# Mutating a nanobody against a DUF721 domain-containing protein

The target is a DUF721 domain-containing protein from Candidatus Terrybacteria.

Target sequence: MGFLHLKQIIERERDAHPALREVGKIDGLRQAWETRGIALIPAPLQAHARSTVRLEAFRRECVVLRTEDASTAALLMMVRRDLLEVFRGHCPELSVRDVVIRHS

Starting nanobody, numbered sequentially along the chain: QVQLQESGGGLVQAGGSLRLSCAASGSITSLHAVGWYRQAPGKQREFVAISDEYGKIYAGSVKGRFTISRDNAKNTVYLQMNSLEPEDTAVYYCNVYYARQFYWGQGTQVTVSA

The predicted pose of the binder on its target:
Amino acid sequence: MGFLHLKQIIERERDAHPALREVGKIDGLRQAWETRGIALIPAPLQAHARSTVRLEAFRRECVVLRTEDASTAALLMMVRRDLLEVFRGHCPELSVRDVVIRHS
Amino acid sequence: QVQLQESGGGLVQAGGSLRLSCAASGSITSLHAVGWYRQAPGKQREFVAISDEYGKIYAGSVKGRFTISRDNAKNTVYLQMNSLEPEDTAVYYCNVYYARQFYWGQGTQVTVSA
């Protein structure tokens, strides 16, 4: 029956296609941010961080997070070391080297 | 487990200087990431300066006038504020990120008169 392992089917298609492999990398990293990364932010500020921070890219083994809110960017910079460990723990196969915080 | 105490606030005329201090005590062995934030009446708390292993970052409105520094042996964070303007009037909070938790001080009032 085709519905039992939809996650496995999606993962196989992702692995067989270079563009889909890139989407899979970002999805895994985004899930790590949304579940464990946000938890590093003080609880009263987590909802704001969830709505204003986005995982923009994964390039040169660096996760790029972007926000236009300078105070949120500052908090992200302060937790950067532990945020790196969150990404490495959640996606060890990606060999994440660093986390880059961008703000405008 | 970690307590932060700010001091050094007060009333100063525009163009003046103040030095804020923030002493960390309790179950803390070293400072990693430290920062200063401020909140003016009726406004959201805003970023002023942070210092971590990568360096120091300042809000655009204070760059060139404010300097964050630290004394790791004393677990103390400083904010040197020069060329103060009335717009700098706020309660200033220090914060520390330690052992996956943020700690905040109670704040110190800075009032800059014209």

All structures here are computed, and each effect on binding is inferred from those models rather than measured.

## Trial 1: I to L at position 57

What happens when this CDR2 isoleucine becomes its isomer, leucine? Predicted affinity is essentially unchanged, and the parent sequence stays. I57 only grazes the target's M77, whereas leucine packs against it, but the closer fit brings no evident benefit.

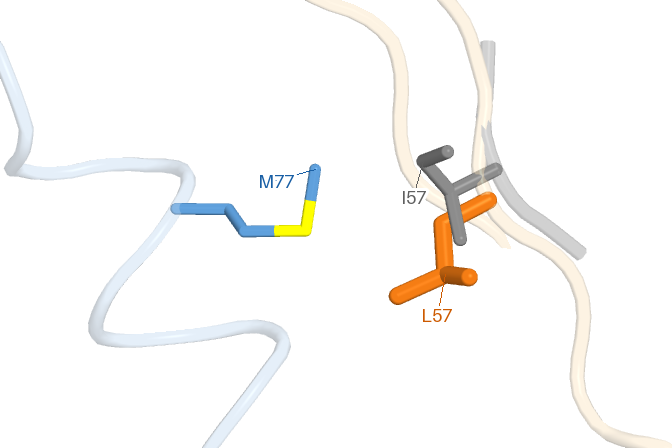
I to L at position 57 beside M77, with the old side chain gray, the new one orange and target residues blue. Here and below, any dashes link polar atoms that lie close in one sampled model; a bond that most other predictions lack is treated as absent in the text.

## Trial 2: A to P at position 33, E to Q at position 53

How does a proline in CDR1 combine with a lost charge in CDR2? The variant is a better predicted binder and becomes the parent sequence.

A33 packed on the target's M78, while proline only brushes M77 and M78. Glutamine gives up E53's salt bridge to the target's R81. The gains lie elsewhere: the binder's D52, Y54 and I57 now engage the target's M77, D98 and A70, respectively, although F47 loses a hydrogen bond to the target's S71 and F102 leaves its V79. CDR2 may sit better overall, but neither mutation can be credited alone.

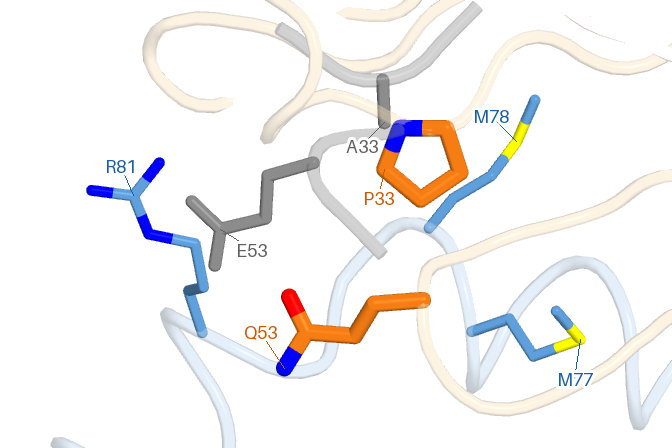
A to P at position 33 and E to Q at position 53, with the target's M77, M78 and R81.

## Trial 3: G to R at position 35, N to F at position 95

What do larger side chains do in CDR1 and CDR3? Predicted affinity decreases sharply, and both mutations are dropped. Where glycine hardly reached the target's M78, arginine packs on L75 and M78 and hydrogen-bonds to S71. Phenylalanine rests on M78, as asparagine did. The added contacts do not explain the loss, though crowding against this helix is plausible.

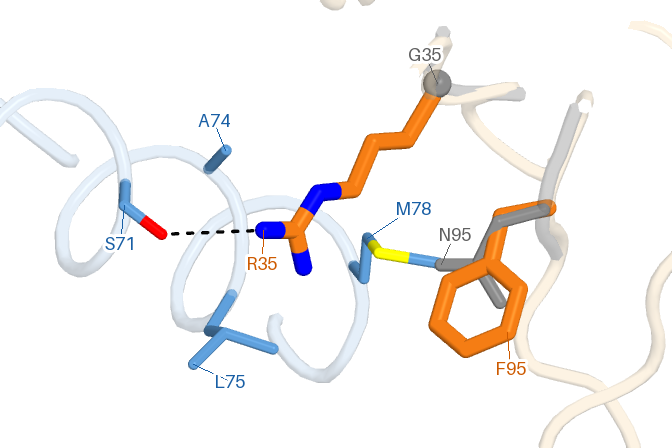
G to R at position 35 and N to F at position 95, with the target's S71, A74, L75 and M78.

## Trial 4: N to I at position 95

How does a branched hydrophobic residue fare here? It ranks lower, so asparagine stays. N95 packs on the target's M78, but isoleucine merely skims L75 and M78. The binder gains hydrogen bonds to the target's S71 while losing the CDR2 contacts acquired in trial 2. Branching close to the backbone may shift how the binder sits.

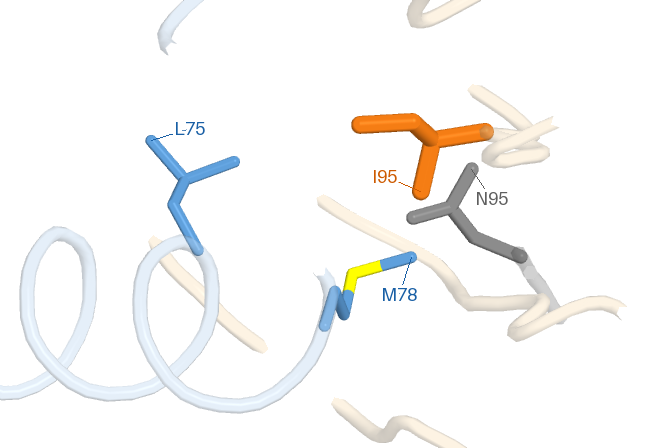
N to I at position 95, with the target's L75 and M78.

## Trial 5: I to L at position 57

What does the first trial's mutation do in the current parent sequence? This time it gives a poorer predicted binder and is discarded. I57 now packs on the target's A70, A73, M77 and H103, whereas leucine keeps only a faint touch on M77. The binder's D52 and Y54 lose contacts too. Side-chain shape apparently matters more once this position is well engaged.

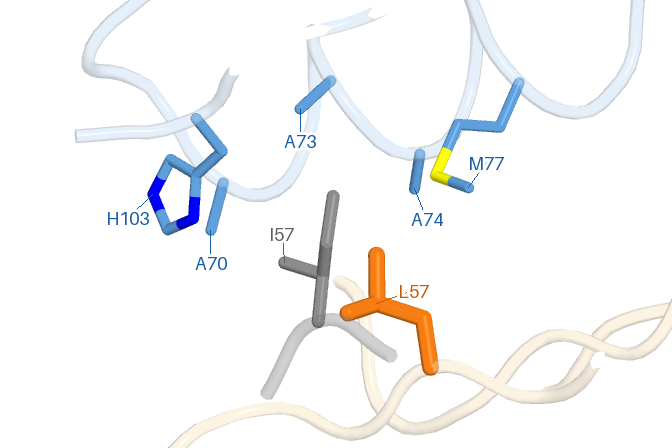
I to L at position 57, with the target's A70, A73, A74, M77 and H103.

## Trial 6: Y to F at position 97

What follows from removing this CDR3 hydroxyl group? The mutation is predicted to be tolerated, though it is not adopted. Phenylalanine loses tyrosine's hydrogen bond to the target's D82 but still packs on M78, V79 and D82, and the binder's R100 gains contact with the target's L40. The ring seems to matter more than the hydroxyl.

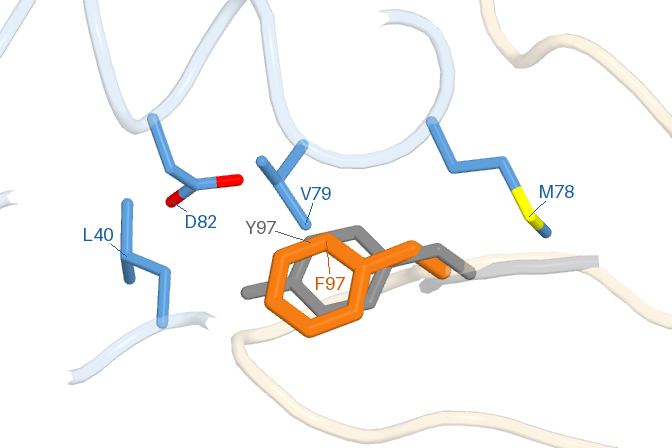
Y to F at position 97, with the target's L40, M78, V79 and D82.

## Trial 7: N to F at position 95

How does this phenylalanine behave without arginine at position 35? It is predicted to be severely damaging and is rejected. Asparagine sat against the target's M78, but the variant cannot be placed reliably, so its contacts are unknown. This mutation alone could account for trial 3. Together with the isoleucine result, it suggests a site suited to a compact, polar side chain.

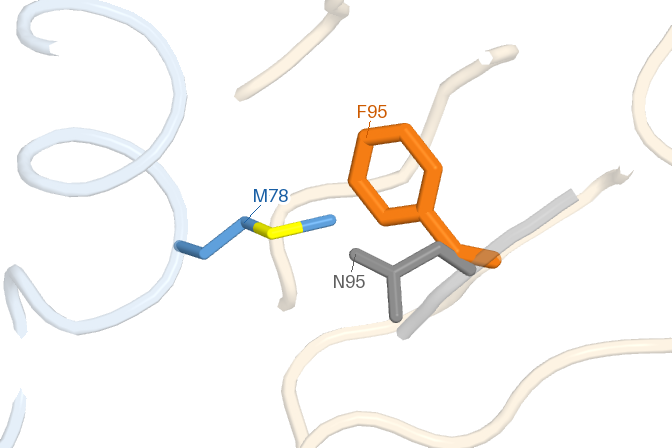
N to F at position 95 near the target's M78, with the variant laid onto the earlier design's pose.

## Trial 8: G to D at position 55

What does a short acidic side chain do in CDR2? The variant ranks about level with the parent sequence, which is retained. Like glycine, aspartate scarcely reaches the target's M77. The binder's P33 settles onto the target's M77 and M78, while Y54 loses its hydrogen bond to the target's D98, changes that may cancel out.

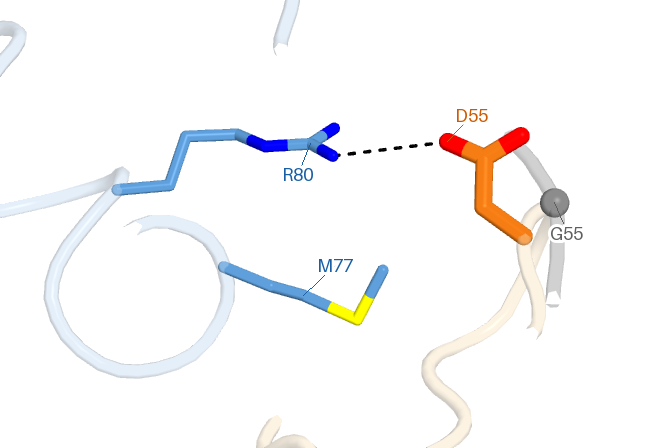
G to D at position 55, with the target's M77 and R80.

## Trial 9: H to V at position 32, G to F at position 35

How do these hydrophobic residues fare in CDR1? The pair ranks far lower and is not kept. Valine loses histidine's slight contact with the target's R81. Phenylalanine packs on the target's A74 and M78, which glycine hardly approached, but the binder's N95 loses its own hold on M78. The ring may displace that neighbor, although the valine could also contribute.

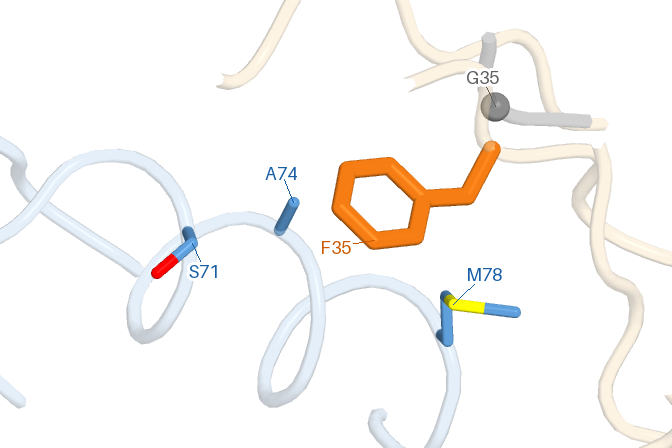
G to F at position 35, with the target's S71, A74 and M78.

## Trial 10: G to Q at position 55

What about a longer, neutral side chain at this CDR2 position? Predicted affinity increases, and the variant becomes the parent sequence. Glutamine turns a marginal contact with the target's M77 into packing and hydrogen-bonds to the backbone of I101, in a target strand. Its reach and amide group probably supply what glycine and aspartate could not. The gain comes despite the binder's Y54 and I57 losing contacts with the target's D98 and A73.

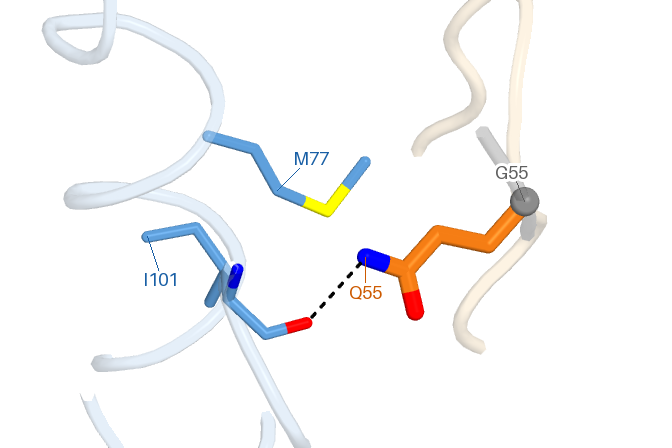
G to Q at position 55, with the target's M77 and I101.

## Trial 11: L to V at position 31, Y to Q at position 54

What comes of smaller side chains in CDR1 and CDR2? Predicted affinity hardly moves, so the parent sequence stands. Valine, like leucine, only grazes the target's R81. Tyrosine lay lightly against the target's R80 and D98, and glutamine finds no lasting partner. Both positions appear peripheral.

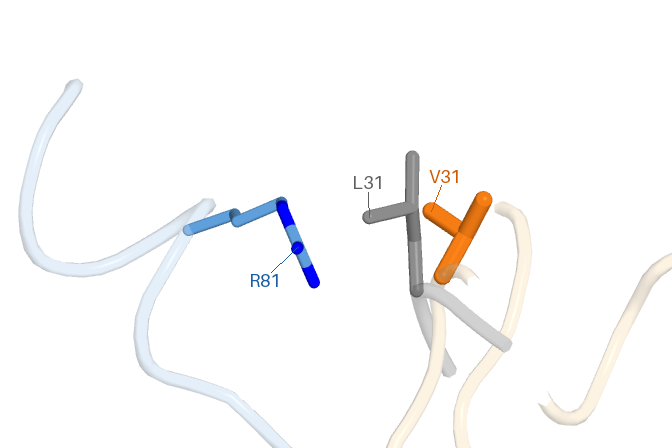
L to V at position 31, with the target's R81.

## Trial 12: P to A at position 33, V to L at position 34

What if alanine returns to CDR1 beside a new leucine? The pair is predicted to be neutral and is not carried forward. Alanine packs on the target's M78, where proline brushed M77 and M78, and neither residue at position 34 makes steady contact. Proline therefore looks dispensable, at least in this combination.

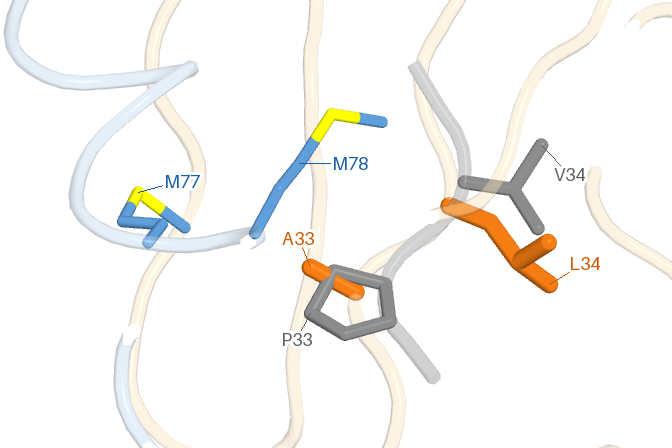
P to A at position 33 and V to L at position 34, with the target's M77 and M78.

## Trial 13: D to M at position 52

How does methionine compare with aspartate in CDR2? The variant is a poorer predicted binder, so aspartate remains. Both residues pack on the target's M77. With methionine, however, the binder's I50 and Q55 lose M77, and Q55 also loses its hydrogen bond to the target's I101. The short, polar aspartate may help hold the loop in place for its neighbors.

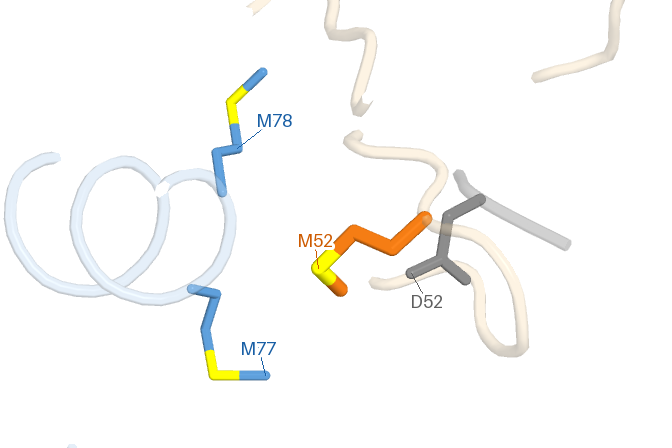
D to M at position 52 with the target's M77 and M78, the old binder laid onto the new pose.

## Trial 14: I to N at position 50, Y to L at position 58

What is the effect of this CDR2 pair? Predicted affinity decreases, and neither mutation is kept. I50 covers the target's A74, M77 and M78. Asparagine stays on A74 and hydrogen-bonds to its backbone but leaves both methionines, and the binder's N95 loses M78 as well. Position 58 just brushes the target's A70 either way. Lost hydrophobic packing is the likelier cause, though it was not tested separately.

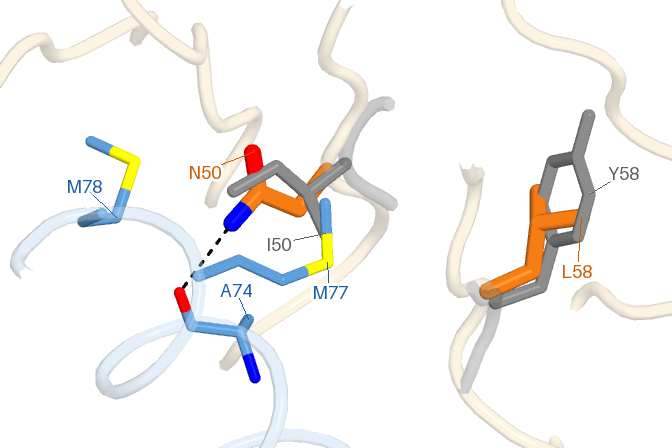
I to N at position 50 and Y to L at position 58, with the target's A74, M77 and M78.

## Trial 15: Y to I at position 97, F to W at position 102

What happens when CDR3 loses one ring and enlarges another? The variant ranks much lower and is set aside. Isoleucine keeps the target's M78 but gives up tyrosine's contacts with V79 and D82. Tryptophan packs on the target's P42, L75 and M78, just as phenylalanine did. Since phenylalanine was tolerated at position 97, losing that ring is a plausible cause, but tryptophan's bulk may share the blame.

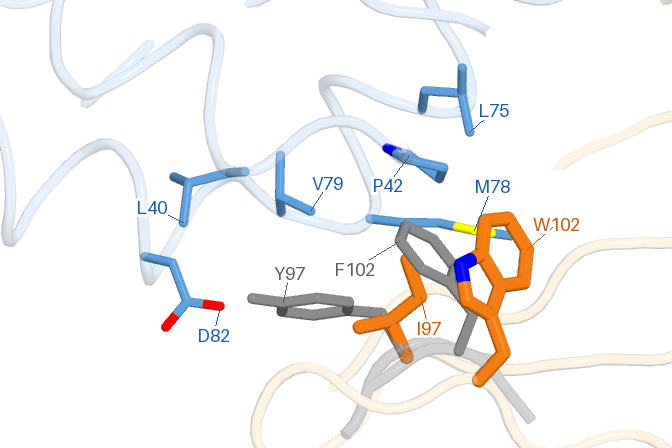
Y to I at position 97 and F to W at position 102, with the target's L40, P42, L75, M78, V79 and D82.

## Trial 16: H to F at position 32, D to I at position 52

How do these replacements in CDR1 and CDR2 fare? They are predicted to be strongly damaging, leaving the parent sequence in place. Phenylalanine loses histidine's light touch on the target's R81. Isoleucine packs on the target's M78 as well as the M77 that aspartate reached. Yet the binder's Q55 again loses the target's M77 and I101, and I57 leaves A70. This echoes trial 13, although position 32 may add to the damage.

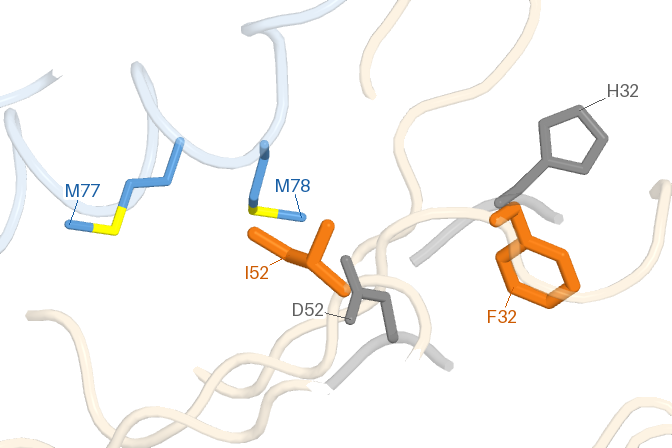
H to F at position 32 and D to I at position 52 with the target's M77 and M78, the old binder laid onto the new pose.

## The final design

The best design comes from trial 10 and carries A to P at position 33, E to Q at position 53 and G to Q at position 55. It is a far better predicted binder than the starting nanobody, and its interface is modelled with confidence.

Final sequence: QVQLQESGGGLVQAGGSLRLSCAASGSITSLHPVGWYRQAPGKQREFVAISDQYQKIYAGSVKGRFTISRDNAKNTVYLQMNSLEPEDTAVYYCNVYYARQFYWGQGTQVTVSA

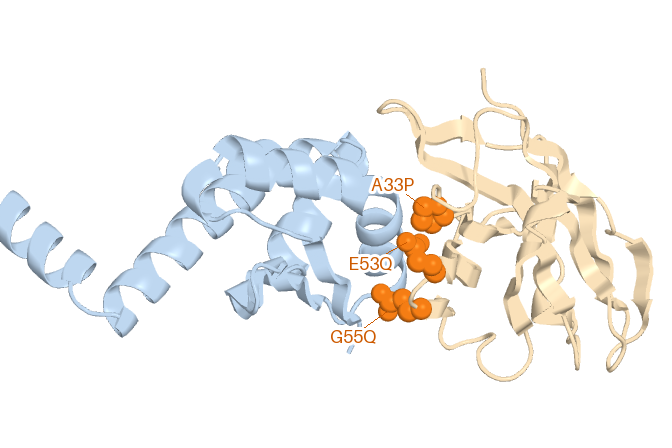
The whole final complex, with the target pale blue, the binder pale orange and the side chains that differ from the start as orange spheres.

## What this target wants from a binder

The predictions favor close packing over the target's helical surface around A74, M77 and M78. On the binder, framework residue F47 covers the target's A70, S71 and A74, while hydrophobic I50 and I57 flank M77. Aromatic rings at binder positions 97 and 102 surround the target's M78, with tyrosine or phenylalanine serving at 97.

The models also favor particular polar residues on the binder: compact N95, short D52, and Q55, which is long enough to reach the target's I101 backbone. Binder positions 31, 33, 34 and 54 appear more forgiving.

The predictions argue against hydrophobic replacements at binder positions 52 and 95, and against leucine at 57 once that position is engaged. Bulk at 35, replacing H32, asparagine at 50, isoleucine at 97 and tryptophan at 102 are also suspect, though they were tried only in pairs. Throughout, a new contact is worth little if it costs the neighboring residues theirs.